The target, a nucleotidyltransferase from Actinomycetes, has the sequence: MFQELLSLELPTADFVIAGSGPMLAHGIKPEIGDLDIVARGAAWKKAISLGEPVPAPLGYVEHVLFFSGNVEVLNGWFAYSVDELIEEADVFSGLNFSPLKRVLEWKTQLARKKDRADIEAIHRYLRTRT

The starting binder is a nanobody of 125 residues: DVQLVESGGGLVQPGGSLRLSCAASGRNLSYYTTGWFRQAPGKAREFVVAIDFIGKTKDAVSLEGRFTISRDNAKNTVYLQINSLRPEDTAVYYCASRPGSLEHGEYSPENYDYWGQGTLVTVSS

Predicted starting complex, target first:
Amino acid sequence: MFQELLSLELPTADFVIAGSGPMLAHGIKPEIGDLDIVARGAAWKKAISLGEPVPAPLGYVEHVLFFSGNVEVLNGWFAYSVDELIEEADVFSGLNFSPLKRVLEWKTQLARKKDRADIEAIHRYLRTRT
Amino acid sequence: DVQLVESGGGLVQPGGSLRLSCAASGRNLSYYTTGWFRQAPGKAREFVVAIDFIGKTKDAVSLEGRFTISRDNAKNTVYLQINSLRPEDTAVYYCASRPGSLEHGEYSPENYDYWGQGTLVTVSS
């Protein structure tokens, strides 16, 4: 799915990989189901030129789905500022990824059973890095 | 868990070429950093080249670009192309892998979780 993302040719300065993507980049998870791309400006404009924006299921942002849902591009992410998410991002292989502290925040807000396992995995990872 | 099996080693003439394969099973290497290392007799294991989870490559500068890595995701296999072989390239070549990014740590064997058994390349003089 990273090759699918790259094929969209979105300006990399104008998006950040959110959701579980940062866990993959750190090697905490060996696989993820999809990529959640939070985009602004030229990256969002590019995405909506390639697909049709519709309201996302939560109802307060728009999204475009690519490659049968493997890549999801959104114009917002919960109540976060998109500009701040991009500014604070960690860079892996030339791509912006949200910091693990943010991943903990939105997984805590979601509070799904799978999110609890992910939260614990992040905490274990961070303990071994001290 | 990932199993890695190297193949393609053998005896070659100086100036020749050889392609090594690293076949993976258990998990798909599409999201892994995979590297090649080598160990000559009496020497430490040294970094040769790696391909990251995005597909970016990094090679050891001292090897002068004679070693090229590629990945075939459909076959779950990583290749090492070795060109302009020299007698000092004689070594056991190992494939190693780990999920995600290693950033600046690709050259360090201790950062890789899974290892193959190695394949011997001998360059006759």

The site brings together the target's N-terminus (Met1, Phe2, Gln3), a helix and its following loop (Leu24 to Glu31), and a region of strands and loop from Asp90 to Phe97. All three of the binder's complementarity-determining regions (CDRs) reach it. CDR1 lies against the N-terminus, Leu24 and Pro30, CDR2 spans Phe2 and Ser93, and CDR3 runs past Ala25 to Phe92. Every structure and effect described here is a prediction, and none rests on a binding experiment. Each design is made from the best one so far, called the baseline, and compared with it.

## Design 1: positions 27 and 99

The first design mutates arginine 27 to asparagine and proline 99 to asparagine. Arg27, in CDR1, rests on the target's Pro30 and forms a salt bridge with Glu31, while Pro99, in CDR3, lies against Gly27 and Pro30.

Computed binding goes down, and the starting design remains the baseline. The variant cannot be placed reliably on the target. Losing proline's rigid ring may loosen CDR3, but the two mutations cannot be separated here.

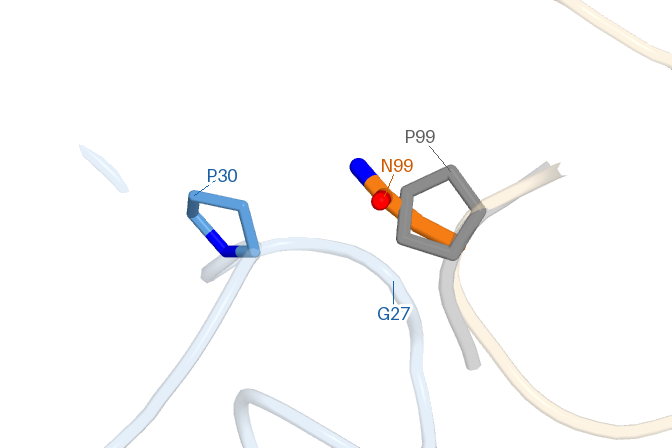
Proline 99 to asparagine beside the target's Gly27 and Pro30, with the old side chain in gray, the new one in orange and target residues in blue. Dashes in these pictures mark polar contacts in a single prediction; the text counts only contacts that most of the models share.

## Design 2: positions 31, 52 and 101

Three mutations come together: tyrosine 31 to histidine, aspartate 52 to arginine and serine 101 to arginine. Tyr31 (CDR1) contacts the target's Met1, Phe2 and Leu24, and Asp52 (CDR2) hydrogen-bonds to Ser93. Ser101 (CDR3) touches Phe92 and makes a backbone-to-backbone hydrogen bond with Ala25.

The design underperforms in silico, and its binding geometry is uncertain. Long, charged arginines may fit poorly where short residues sat, and histidine offers less nonpolar surface than tyrosine.

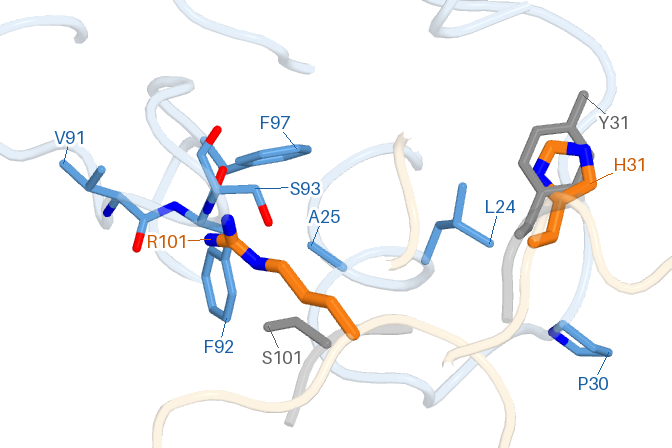
Serine 101 to arginine and tyrosine 31 to histidine, laid onto the baseline pose near the target's Leu24, Ala25, Pro30 and Phe92.

## Design 3: positions 31 and 52

Here the mutations are tyrosine 31 to valine and aspartate 52 to alanine. They replace the ring that meets the target's Met1, Phe2 and Leu24 and the residue that bonds to Ser93.

This variant is predicted to bind more weakly. No dependable model of its contacts emerges, but valine probably falls short of the nonpolar patch, and alanine's side chain cannot hydrogen-bond. Either loss could be responsible.

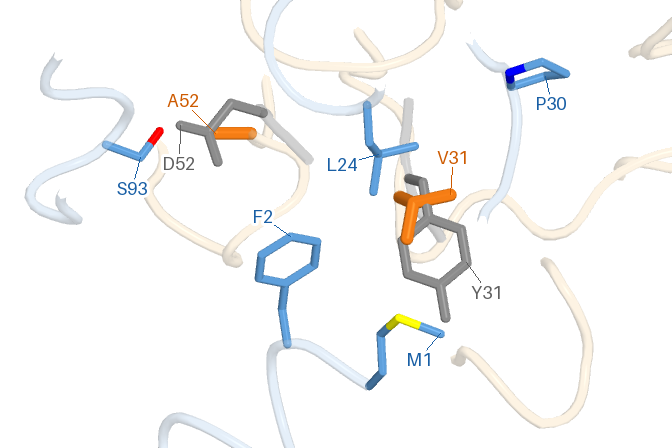
Tyrosine 31 to valine and aspartate 52 to alanine, with the target's Met1, Phe2, Leu24 and Ser93.

## Design 4: position 100

A single mutation takes glycine 100 to asparagine in CDR3. The glycine only grazes the target's Leu24, Ala25 and Gly27.

Computed binding falls, and the pose is left in doubt. The loop may pass too close to the helix to admit a side chain, or it may need a backbone conformation that favors glycine.

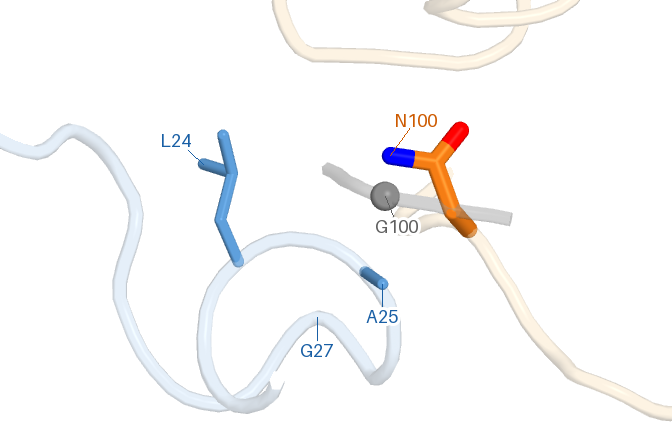
Glycine 100 to asparagine beside the target's Leu24, Ala25 and Gly27.

## Design 5: position 99

This design changes only proline 99 to valine, at the point where the ring meets the target's Gly27 and Pro30.

It underperforms the baseline in silico and yields no trustworthy pose. Since valine is nonpolar and similar in size, the likely loss is proline's particular shape or its restraint of the backbone, which would also fit the asparagine of design 1.

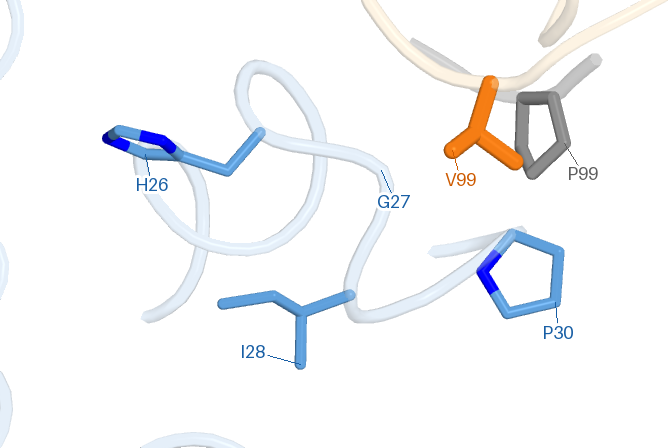
Proline 99 to valine, laid onto the baseline pose beside the target's His26, Gly27, Ile28 and Pro30.

## Design 6: positions 31, 100 and 101

The mutations are tyrosine 31 to aspartate, glycine 100 to serine and serine 101 to glycine. Tyr31 covers the target's patch around Phe2, Gly100 skims the end of the helix, and Ser101 contacts Ala25 and Phe92.

Predicted binding is weaker, with no settled arrangement of the complex. A charge beside nonpolar residues is a plausible cause, as is a side chain at position 100. The result says little about any one mutation.

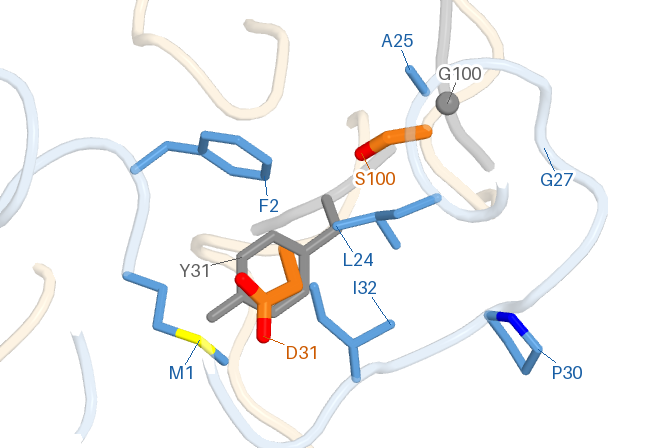
Tyrosine 31 to aspartate and glycine 100 to serine, with the target's Phe2, Leu24, Ala25 and Gly27.

## Design 7: positions 56 and 98

This design pairs lysine 56 to leucine in CDR2 with arginine 98 to glycine in CDR3. Lys56 leans on the target's Ser93, and Arg98 hydrogen-bonds to the backbone of His26.

Computed binding goes down, so the baseline is still the starting design. The new contacts are unresolved. Glycine may forfeit the bond to His26 and make CDR3 more mobile, although its effect is not isolated from the leucine's.

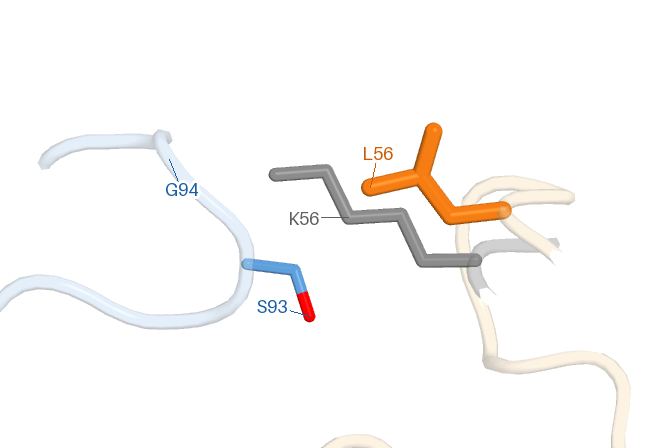
Lysine 56 to leucine beside the target's Ser93 and Gly94.

## Design 8: positions 56 and 101

Lysine 56 to serine is combined with serine 101 to glycine. In the baseline, Lys56 touches the target's Ser93, while Ser101 lies against Phe92 and bonds to Ala25 through its backbone.

The design is predicted to bind far more tightly and becomes the baseline. Gly101 keeps the bond to Ala25, which needs no side chain, and Ser56 makes no lasting contact. Elsewhere, Arg27 loses its salt bridge to Glu31 and Pro99 moves off Pro30. These contacts do not explain the gain. Glycine may let CDR3 settle with less strain, but it also appears in design 6, and the credit here belongs to the pair.

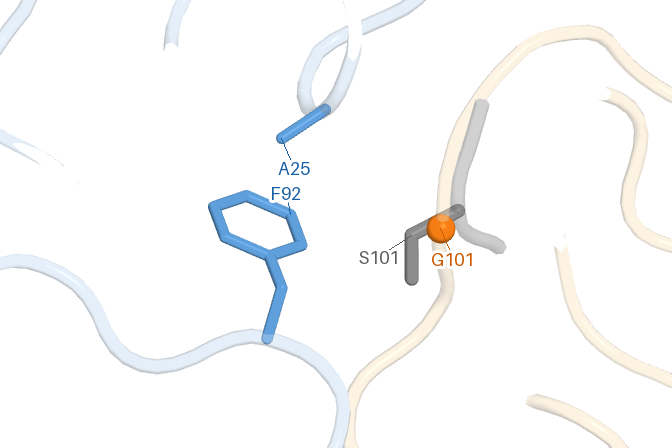
Serine 101 to glycine beside the target's Ala25 and Phe92.

## Design 9: positions 31 and 101

The next mutations are tyrosine 31 to tryptophan and glycine 101 to lysine. Tyr31 now contacts the target's Phe2, Leu24 and Glu31, and Gly101 holds the backbone bond to Ala25.

Computed binding drops sharply, and the binder can no longer be positioned with confidence. Both mutations add bulk, so crowding at either position is a reasonable inference. The lysine recalls the arginine placed there in design 2.

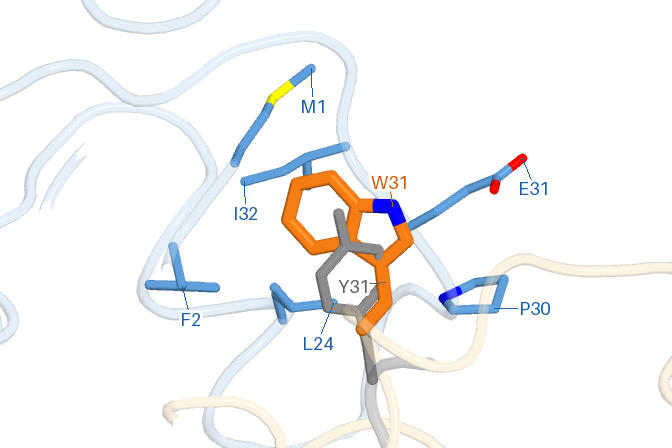
Tyrosine 31 to tryptophan among the target's Met1, Phe2, Leu24, Pro30 and Glu31.

## Design 10: position 27

Arginine 27 to glutamine is tested alone. In this baseline the arginine has only a glancing contact with the target's Pro30.

The variant underperforms in silico and is set aside. Gln27 has no persistent partner, although the binder's Ile54 picks up contacts with Phe92 and Phe97. The contacts leave the decline unexplained. One possibility is that arginine's charge attracts the target's Glu31 even without a salt bridge.

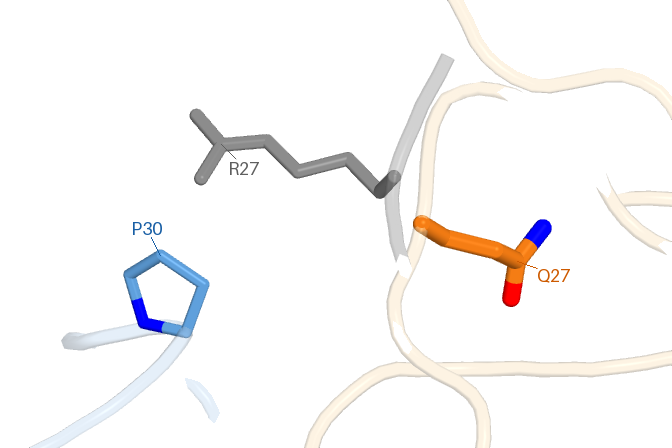
Arginine 27 to glutamine near the target's Pro30.

## Design 11: position 102

This design mutates leucine 102 to isoleucine in CDR3. The leucine makes no consistent contact with the target.

Computed binding goes up, and Ile102 joins the baseline. It just brushes the target's Phe92, which seems too little to account for the change. Isoleucine branches closer to the backbone than leucine does and may steady the loop.

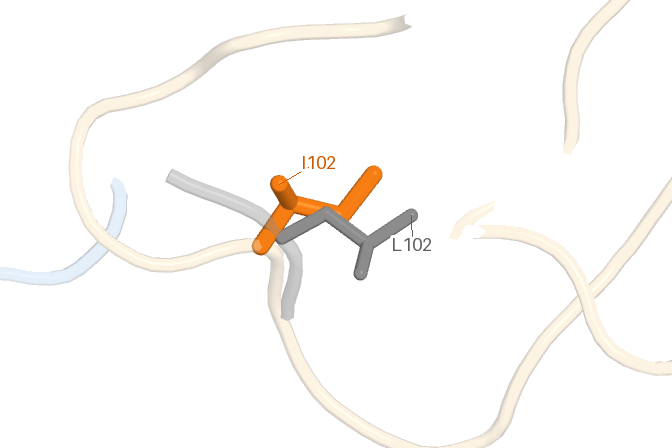
Leucine 102 to isoleucine, with no target residue near enough to be drawn.

## Design 12: positions 31, 54 and 55

The mutations are tyrosine 31 to lysine, isoleucine 54 to threonine and glycine 55 to lysine. Tyr31 sits against the target's Phe2, Leu24 and Glu31. In CDR2, Ile54 nestles among Phe2, Ser93 and Leu95 and makes a backbone hydrogen bond to Gln3, which Gly55 lightly touches.

Much weaker binding is predicted, and no reliable pose is found. Both Tyr31 and Ile54 cover Phe2, so more polar replacements may leave it poorly buried. Lys55 could add crowding near Gln3.

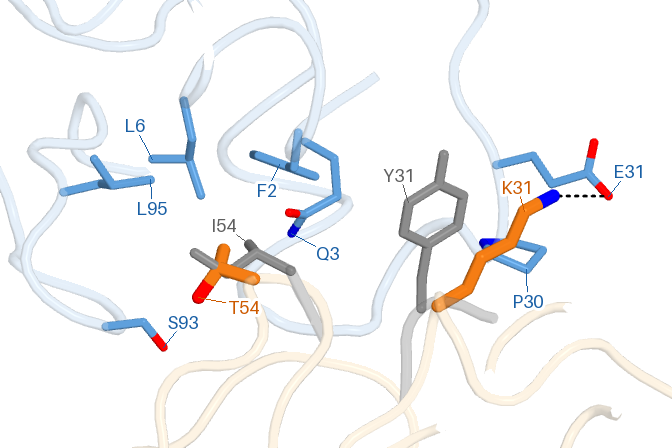
Isoleucine 54 to threonine and tyrosine 31 to lysine, with the target's Phe2, Gln3, Glu31, Ser93 and Leu95.

## Design 13: positions 54 and 104

Isoleucine 54 to leucine accompanies histidine 104 to valine. Ile54 contacts the target's Phe2, Ser93 and Leu95 and bonds to Gln3, whereas His104, in CDR3, has no regular partner on the target.

The design underperforms by a wide margin in silico. Leu54 keeps the packing and adds Phe92, but the backbone bond to Gln3 is gone. Val104 stays clear of the target. Leucine's different branching may displace the CDR2 backbone, though an effect of Val104 on the shape of CDR3 cannot be excluded.

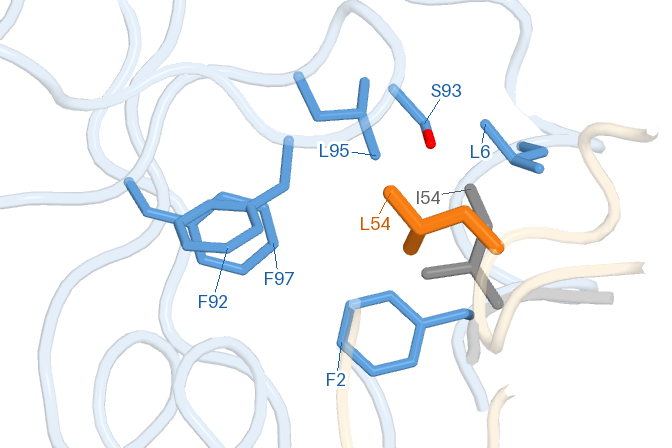
Isoleucine 54 to leucine among the target's Phe2, Leu6, Phe92, Ser93, Leu95 and Phe97.

## Design 14: positions 52, 54 and 101

This design changes aspartate 52 to glutamate, isoleucine 54 to glycine and glycine 101 to proline. The old residues hydrogen-bond to the target's Ser93, Gln3 and Ala25, respectively, and Ile54 also fills the space beside Phe2 and Leu95.

Computed binding falls steeply, leaving the pose undetermined. Proline has no amide hydrogen to donate to a backbone bond, glycine removes the nonpolar side chain, and glutamate may overreach Ser93. Any of these could contribute.

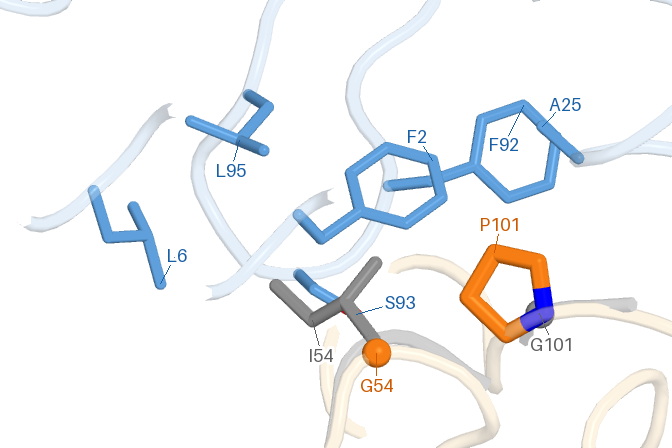
Isoleucine 54 to glycine and glycine 101 to proline, laid onto the baseline pose near the target's Phe2, Ala25, Phe92 and Leu95.

## Design 15: positions 55, 56 and 103

The mutations are glycine 55 to alanine, serine 56 to leucine and glutamate 103 to glutamine. Gly55 skims the target's Gln3, and Ser56 has no stable contact. Glu103, in CDR3, rests on Phe92 with its negative charge close to that of Asp90.

The design outperforms the baseline in silico, and all three mutations are kept. Gln103 lies against both Asp90 and Phe92, Ala55 still grazes Gln3, and Leu56 lightly touches Leu6 and Ser93. The binder's Phe53 loses its contact with Phe2. Relief of charge repulsion is the likeliest explanation, since glutamine has glutamate's shape without its charge, but no design isolates it.

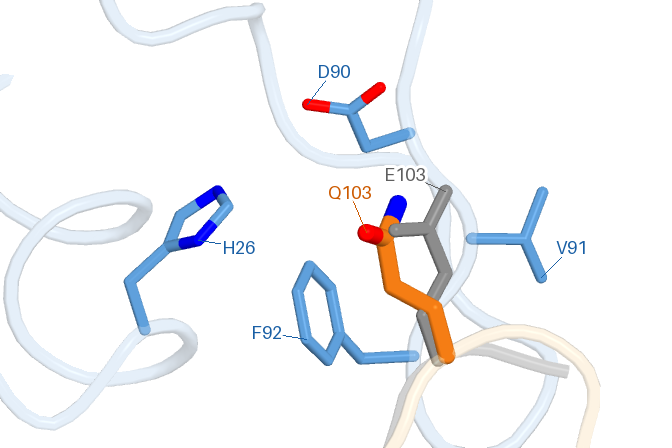
Glutamate 103 to glutamine beside the target's His26, Asp90, Val91 and Phe92.

## What the predictions favor

Design 15 is the best overall and is predicted to bind far more tightly than the starting nanobody. It differs from the start by Ala55, Leu56, Gly101, Ile102 and Gln103.

Its sequence is: DVQLVESGGGLVQPGGSLRLSCAASGRNLSYYTTGWFRQAPGKAREFVVAIDFIALTKDAVSLEGRFTISRDNAKNTVYLQINSLRPEDTAVYYCASRPGGIQHGEYSPENYDYWGQGTLVTVSS

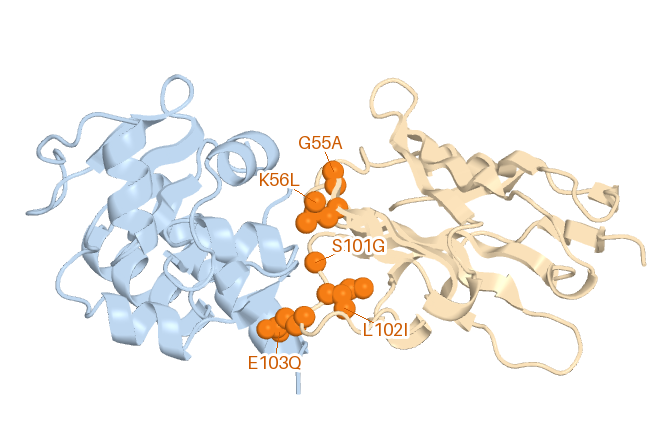
The final complex, with the target in pale blue, the binder in pale orange and side chains that differ from the start as orange spheres.

The predictions favor a binder that covers the target's nonpolar residues with closely fitting side chains. The binder's aromatic Tyr31 lies on Phe2 and Leu24, its Phe53 on Ala25, Phe92 and Phe97, and its branched Ile54 on Phe2 and Ser93. Hydrogen bonds run from the binder's Asp52, Ile54, Arg98 and Gly101 to the target's Ser93, Gln3, His26 and Ala25, respectively. Most involve backbone atoms, which suggests that loop shape matters alongside side-chain chemistry.

In CDR3, the favored arrangement is a compact Pro99, Gly100 and Gly101 against the end of the target helix, followed by Ile102 and a neutral Gln103 beside the target's Asp90. Arginine is preferred to glutamine at binder position 27, despite making little contact.

The predictions argue against replacing Pro99 or giving position 100 a side chain. With less certainty, because the evidence comes from combined mutations, they also disfavor replacing Tyr31, Asp52, Ile54 or Arg98, putting a long residue or proline at position 101, and placing a negative charge next to the target's Asp90.